# Side-chain swaps in a minibinder for NAD(P)H dehydrogenase (quinone)

The target is NAD(P)H dehydrogenase (quinone) from Actinomycetes, possibly a single domain of it.

Target sequence: MLPLASVAAMQGRIAMYHALGEGVSPIKLKTVASAVFTRPEIATVGVSQAAIDDGEVPARTVMLPLNTNPRAKMSGLRRGFVKIFCRPATGVVIGGVVVAPNGSELILPIAIAVQNNLTVNDLAATFSVYPSLTGSITEAARQLMRHDDLD

Starting minibinder: HHSSSSANVSEASVEAFWRKALPDASDELIKRRTRYVMRALKTGDPKDVLDAIEDIMEQNNPDSGVTAEEIATLLQAIKEVHPGVVEKIYNMYQ

The two are predicted to dock like this:
Amino acid sequence: MLPLASVAAMQGRIAMYHALGEGVSPIKLKTVASAVFTRPEIATVGVSQAAIDDGEVPARTVMLPLNTNPRAKMSGLRRGFVKIFCRPATGVVIGGVVVAPNGSELILPIAIAVQNNLTVNDLAATFSVYPSLTGSITEAARQLMRHDDLD
Amino acid sequence: HHSSSSANVSEASVEAFWRKALPDASDELIKRRTRYVMRALKTGDPKDVLDAIEDIMEQNNPDSGVTAEEIATLLQAIKEVHPGVVEKIYNMYQ
Repeated sequence: MLPLASVAAMQGRIAMYHALGEGVSPIKLKTVASAVFTRPEIATVGVSQAAIDDGEVPARTVMLPLNTNPRAKMSGLRRGFVKIFCRPATGVVIGGVVVAPNGSELILPIAIAVQNNLTVNDLAATFSVYPSLTGSITEAARQLMRHDDLD
Repeated sequence: HHSSSSANVSEASVEAFWRKALPDASDELIKRRTRYVMRALKTGDPKDVLDAIEDIMEQNNPDSGVTAEEIATLLQAIKEVHPGVVEKIYNMYQ
């Protein structure tokens, strides 16, 4: 069953665009209704792993298990993972996956990056809170940074 | 004796979903995306299912021809065919 809270959030965005008089396509509910697969949540945004694997979309990818995260270690979380997908040259984030308790809350930084064409460098620079589960998102982004960017 | 599963997801209905979601896509792309969903339904393998979930959820965007309700309906149908698969996905990289 699709969670009611995610529906309300998307409807609010559409109403704001109409109130400002801007032309907008209806925003489809980005259901992380993999939150519908709720034990644990599966949250996704953007392009799929399959499209990348088949060569439909060129990308660099990373998968980072959550059990390496210091906050996860503190809470005994031993399962789950993060994926980030980015364009090969620019590092623009084009997708991601969070499989975790509260994955629907954790996917938002990746979703913002996809929506705004932010790069893995932007993600790595933005999320420095320690310890936090979102630290795995910034760490995954850091692993996707190219050597030139790491300078 | 069968469970109360809603295993009514047909290849034709999945193809119709993709043609609606991607009205300008080639027949080749439509057939490929349809096969991914049908493979997930057939195998229940956690990687196949996760791949299908990612494909379907990608359609939650302003350019897509399908609604969030249609997306949620297809995702729920996949979950009902393989009710233990979410836990398997959770454990996939242990």

All structures and binding effects described here are computational predictions, not experimental findings.

## Round 1: I89D + Y90M

Versus the starting design, our first reference, I89D + Y90M is predicted to bind far worse. In the reference, Ile89 of the binder's fifth helix rests against target Ile42 and Val99. Its neighbor Tyr90 contacts target Pro40, Arg79, Gly80, Val99 and Pro101. The variant has no reliable docking position. Placing a charged aspartate against hydrophobic side chains is a likely cost, although the two swaps cannot be separated.

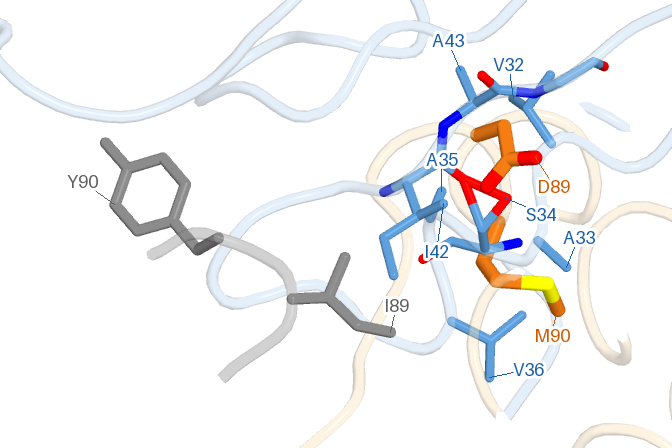
I89D + Y90M overlaid on the earlier pose near target Ser34, Val36, Ile42 and Thr44, with old side chains gray, new ones orange and target residues blue. Only one of the repeated predictions is pictured each time, with dashes for its possible hydrogen bonds; a bond that most other predictions lack is treated as absent in the text.

## Round 2: A72W + Y90Q

Under A72W + Y90Q, the modelled interface becomes much weaker. Binder position 72, in helix 4, makes no consistent target contact as either residue. Gln90 keeps tyrosine's backbone hydrogen bond to target Gly80 and still touches Pro40, Arg79 and Val99, but no longer reaches Pro101. The binder shifts, and its Met92 leaves target Phe81. Either the polar glutamine or the bulky tryptophan could be responsible.

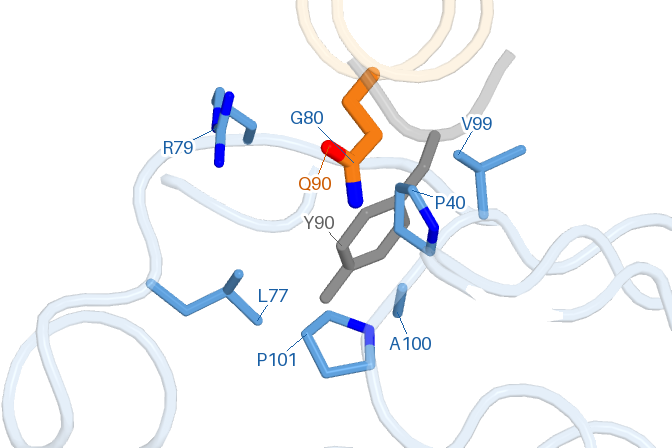
Y90Q beside target Pro40, Arg79, Gly80 and Val99.

## Round 3: E54I

E54I looks like a large step backward in predicted binding. Glu54, in binder helix 3, lies against target Ser48 and Val97, hydrogen-bonds to the backbone of Gln49 and forms a salt bridge with Lys83. Isoleucine's side chain can make neither polar interaction, which may be why no convincing complex emerges.

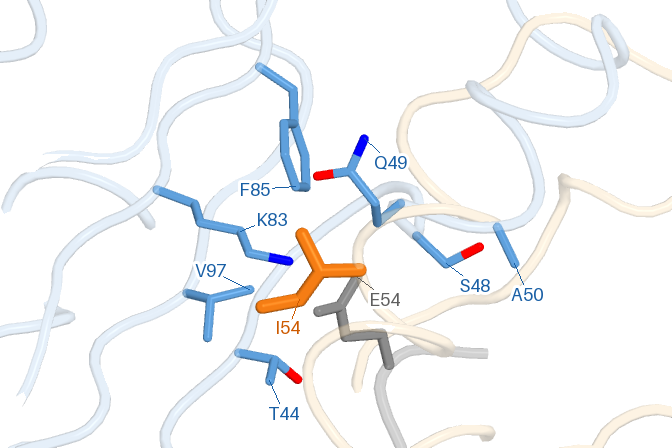
E54I overlaid on the earlier pose, near target Ser48, Gln49, Lys83 and Val97.

## Round 4: E54Y

For E54Y, predicted binding deteriorates sharply relative to the reference, and the binder's placement is again uncertain. Tyrosine can hydrogen-bond, but it is uncharged and carries its hydroxyl at the end of a rigid ring. It is probably a poor substitute for a compact carboxylate beside the backbone of target Gln49.

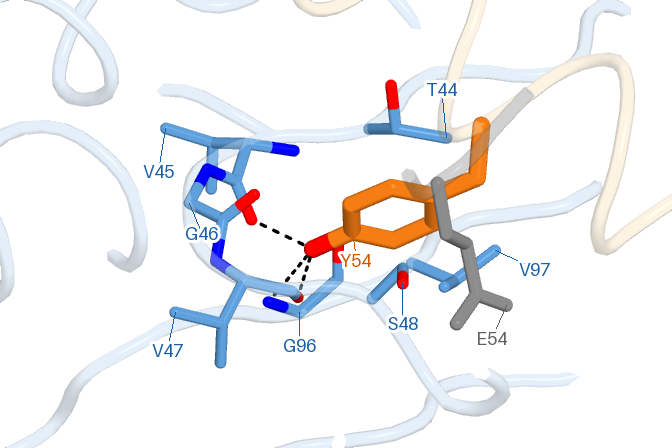
E54Y near target Thr44, Gly46, Ser48 and Val97.

## Round 5: N60D

Compared with the reference, N60D is expected to bind far worse. Asn60 sits in a binder loop and has no persistent contact with the target. Aspartate is nearly the same shape but adds a negative charge, and the variant cannot be docked with confidence. The contacts do not explain this result.

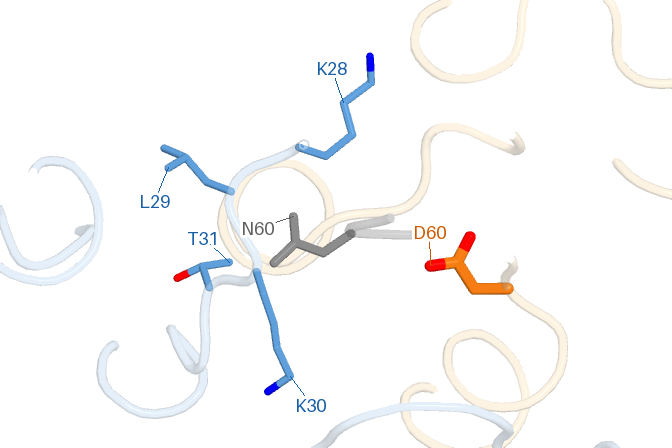
N60D overlaid on the earlier pose, near target Lys28, Leu29 and Lys30.

## Round 6: E54P

With E54P, the predicted interface is much weaker, and no dependable pose is found. Proline removes the carboxylate that bonds to target Gln49 and Lys83. It also lacks a backbone amide hydrogen, so it may distort binder helix 3 as well.

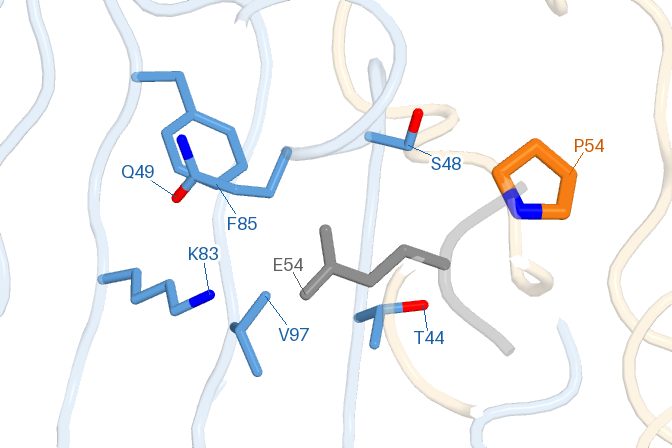
E54P overlaid on the earlier pose, near target Ser48, Gln49 and Lys83.

## Round 7: D51K

D51K appears to be a major setback for computed binding, leaving no well-defined complex. Asp51, in binder helix 3, touches only Ala50 on a target helix. Lysine reverses the charge and lengthens the side chain, but that one contact does not reveal why the cost is so high.

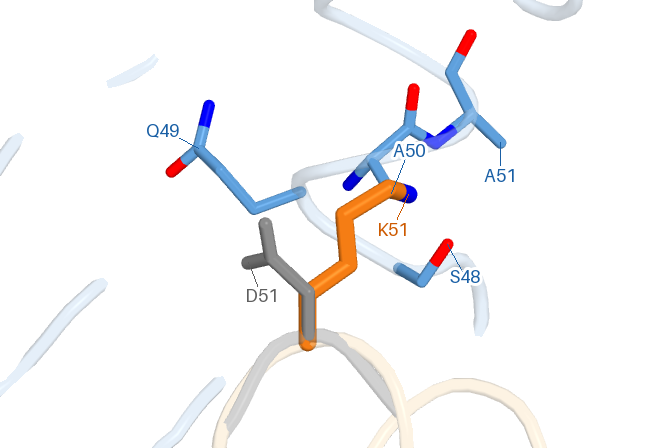
D51K overlaid on the earlier pose, beside target Ser48, Gln49, Ala50 and Ala51.

## Round 8: I53K

For I53K, modelled binding falls far below that of the reference. Ile53, also in binder helix 3, nestles against target Phe37 and Ile42. Lysine would bring a charge to this nonpolar patch, a plausible reason that the variant finds no credible binding position.

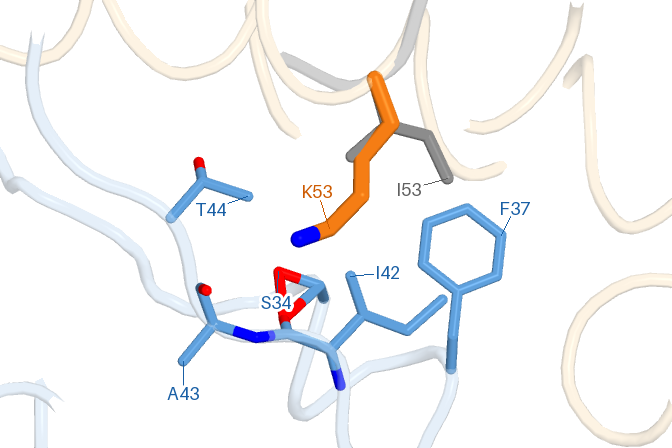
I53K overlaid on the earlier pose, near target Phe37, Ile42 and Thr44.

## Round 9: R32P + I89T

Against the reference, R32P + I89T is predicted to bind far worse, with no trustworthy pose. Proline removes the salt bridge between binder Arg32 and target Glu56 and may disrupt helix 2. Threonine offers less hydrophobic surface than Ile89 to target Ile42 and Val99. Both polar replacements of Ile89 have come with a second swap, so its importance remains an inference. The starting design is still the reference.

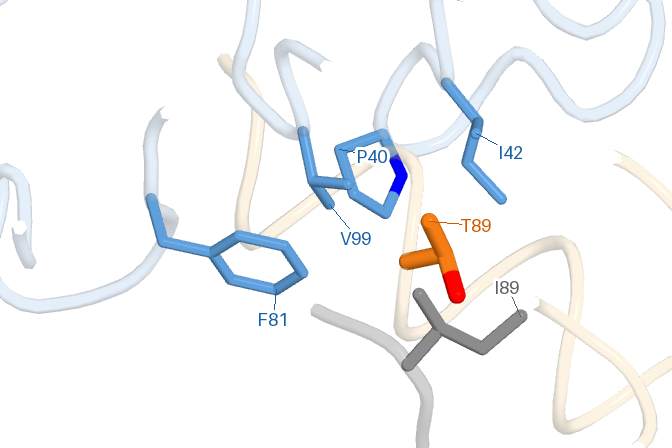
I89T overlaid on the earlier pose, near target Pro40, Ile42, Phe81 and Val99.

## Round 10: Y90F

Under Y90F, the computed interface becomes stronger. Phe90 retains the binder's contacts with target Pro40, Arg79, Gly80 and Pro101, including the backbone hydrogen bond to Gly80, and trades Val99 for Leu77. Elsewhere, binder Arg32 gains a salt bridge with target Asp54. Only a hydroxyl has been removed, suggesting that this site prefers a nonpolar side chain. Y90F enters the reference.

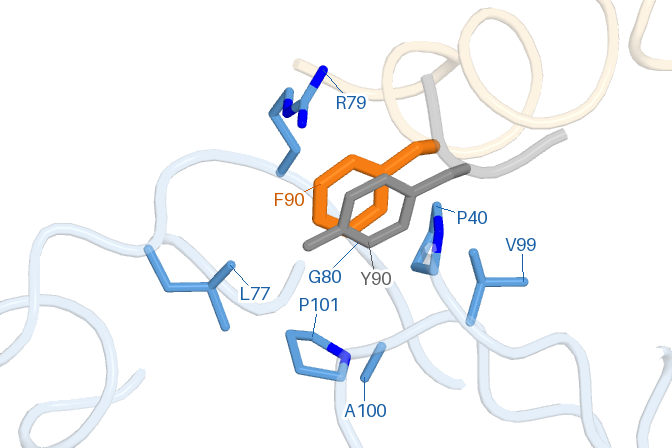
Y90F among target Pro40, Leu77, Arg79, Gly80 and Pro101.

## Round 11: E58N

E58N looks like a step backward in the predictions. Glu58, in binder helix 3, lies against target Gly46, whereas the shorter, neutral asparagine hydrogen-bonds to that residue's backbone. Binder Glu54 meanwhile loses its salt bridge with target Lys83. The new hydrogen bond apparently does not make up for the lost reach or charge, and Glu58 stays.

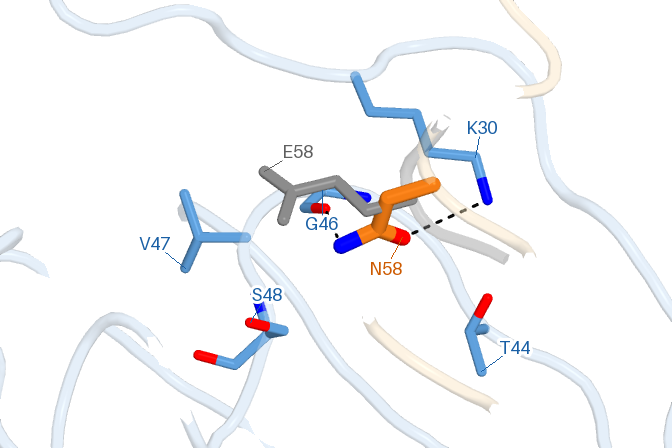
E58N near target Thr44, Gly46, Val47 and Ser48.

## Round 12: Y36R + D55R

For Y36R + D55R, predicted binding improves. In binder helix 2, Tyr36 touches target Ala50 and hydrogen-bonds to Asp54, while Arg36 forms a salt bridge with that aspartate. In helix 3, Asp55 hydrogen-bonds to target Ser48, while Arg55 extends across Ala50 and Ala51 to pair with both Asp54 and Glu56.

Binder Glu54 loses its bridge to target Lys83 but adds contact with Gln49 and a hydrogen bond to the Ala50 backbone. Binder Glu58 now bonds to target Ser48, while binder Leu50 and Ile53 loosen from target Phe81 and Ile42, respectively. Matching positive charges to an acidic patch probably outweighs these losses, though neither arginine can be credited alone. Both are carried forward.

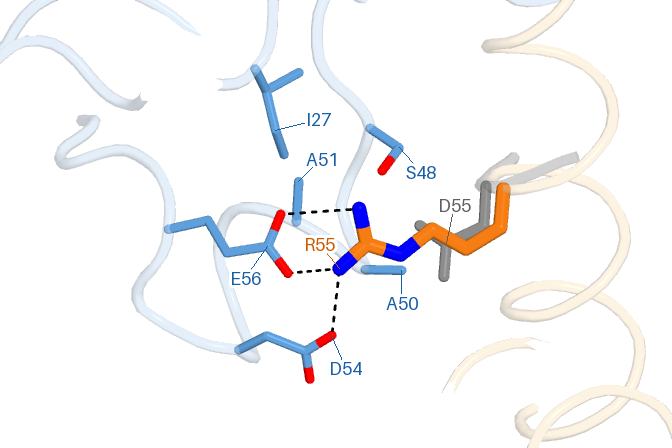
D55R beside target Ala50, Ala51, Asp54 and Glu56.

## Round 13: F90A

Versus the reference, F90A is expected to bind better. Ala90 gives up the ring's contacts with target Leu77 and Pro101, yet still touches Pro40 and Arg79 and keeps the backbone bond to Gly80. The binder repositions: its Glu87 settles against target Arg79, its Asn91 and Gln94 draw away from that residue, and its Ile89 moves from target Val99 to Phe81.

The ring is thus dispensable, and a small, helix-favoring residue may let helix 5 seat more comfortably. Nonpolar character alone is no guarantee, since methionine fares badly here when paired with I89D. Ala90 joins the reference.

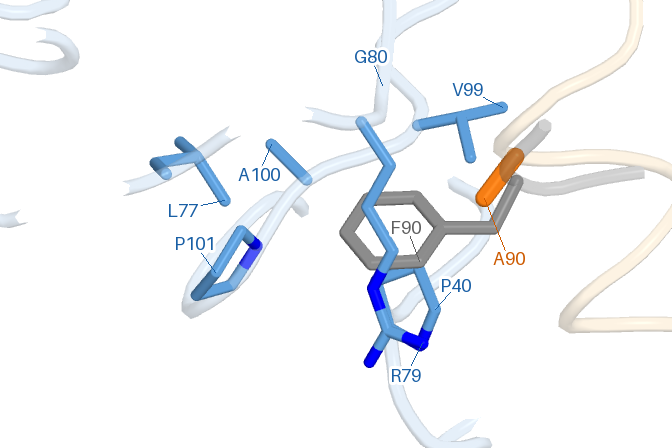
F90A near target Pro40, Arg79 and Gly80.

## Round 14: E54D + R55Y

Under E54D + R55Y, the modelled interface is about as strong as before. The binder's shorter Asp54 keeps the hydrogen bond to the target Gln49 backbone, loses the one to Ala50, and touches Thr44 and Ser48. Tyr55 still covers target Ala50 and Ala51, and replaces arginine's salt bridges with hydrogen bonds to target Asp54 and Glu56.

Binder Leu29, Arg32 and Arg36 gain contacts on this patch, while binder Asp51 leaves target Ala50. Each swap seems to preserve much of the old role, although a gain could be masking a loss. The reference keeps Glu54 and Arg55.

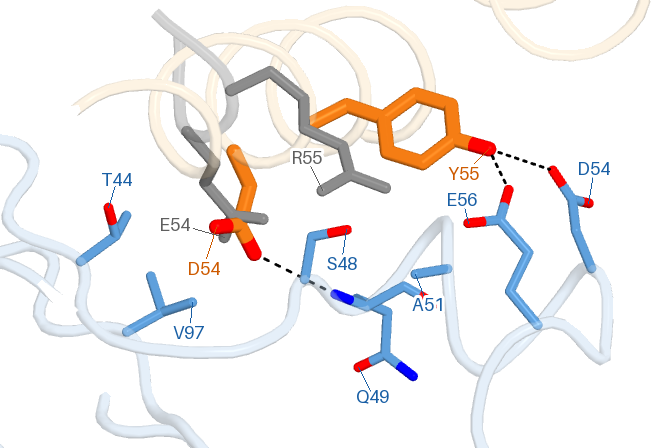
E54D + R55Y near target Ser48, Gln49, Ala51, Asp54 and Glu56.

## Round 15: K79F

K79F looks like an improvement in predicted binding. Lys79, in binder helix 4, touches only target Thr38. Phenylalanine keeps that contact and adds Val36 on the adjoining strand, where a hydrophobic ring is probably a better match than a flexible, charged chain. The pose adjusts, and binder Glu58 no longer presses against target Ser48. Phe79 is adopted.

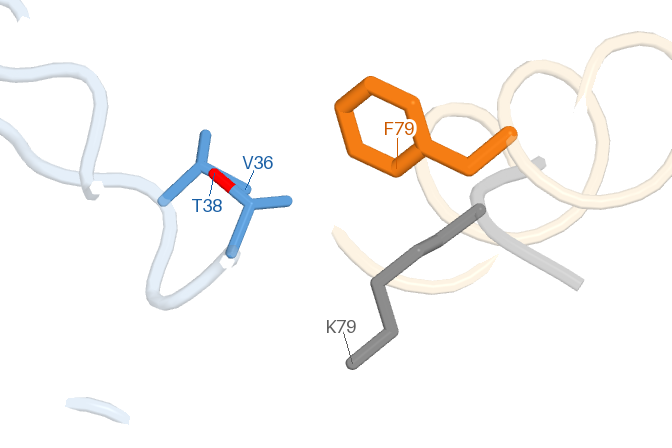
K79F beside target Val36 and Thr38.

## Round 16: L50R

For L50R, computed binding deteriorates greatly. Leu50, in binder helix 3, only grazes target Ile42 and Phe81. Arginine forms a salt bridge with target Asp53 but also approaches the positively charged Lys83. As the binder shifts, its Glu58 regains packing against target Ser48, but its Lys47 loses Asp53 and its Met92 loses Phe81. The new bridge therefore seems merely to replace an existing one, at the price of repulsion and lost packing. Leu50 stays.

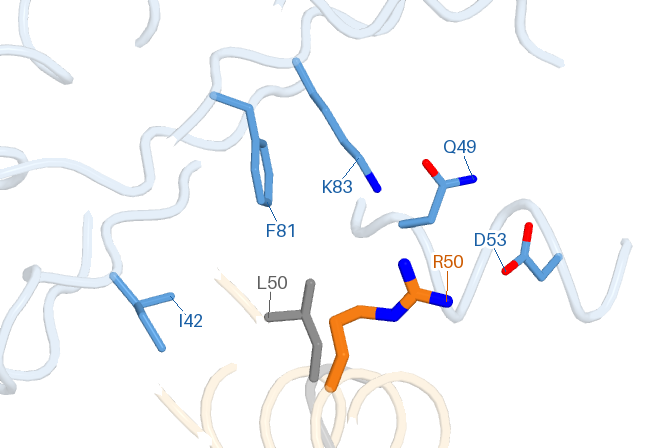
L50R near target Ile42, Asp53, Phe81 and Lys83.

## The resulting design

The best design is the reference from round 15, carrying Y36R + D55R + K79F + Y90A. It is predicted to bind far better than the starting design, with a confidently modelled interface.

Final minibinder: HHSSSSANVSEASVEAFWRKALPDASDELIKRRTRRVMRALKTGDPKDVLDAIERIMEQNNPDSGVTAEEIATLLQAIFEVHPGVVEKIANMYQ

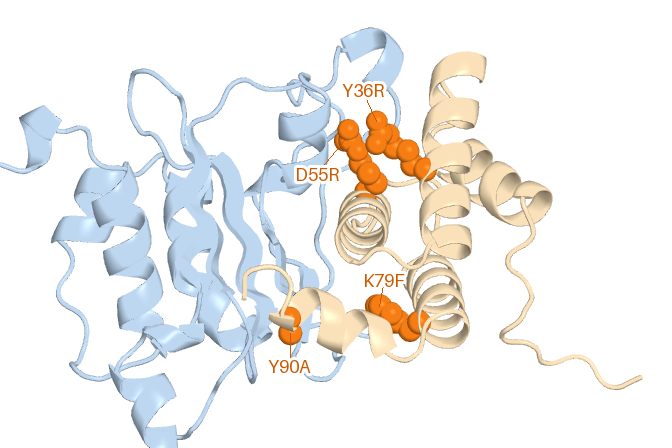
The whole final complex, with the target pale blue, the binder pale orange and side chains that differ from the start shown as orange spheres.

## What this target wants from a binder

The predictions favor positive or hydrogen-bonding side chains facing the target's acidic patch. Binder Lys47 pairs with target Asp53, Arg36 with Asp54, and Arg55 with Asp54 and Glu56. Beside this patch, binder position 54 favors a carboxylate that can accept hydrogen bonds from the target backbone at Gln49, and position 58 prefers glutamate to asparagine.

Along the target's strands, the predictions favor hydrophobic residues. Binder Met57 covers target Ser34 through Val36 and Thr44, and Phe79 meets Val36 and Thr38. Binder Ile89, Met92 and Tyr93 gather around target Phe81, although Met57, Met92 and Tyr93 are never themselves varied. Binder position 90 does best as alanine, with its backbone bonded to target Gly80, while nearby Glu87 pairs with target Arg79.

The predictions argue against isoleucine, tyrosine or proline at binder position 54, arginine at 50, lysine at 51 or 53, and aspartate at 60, whose original asparagine hydrogen-bonds to target Ser34 in the final model. Polar residues at binder position 89 and proline at 32 are also suspect, though the evidence comes only from paired swaps.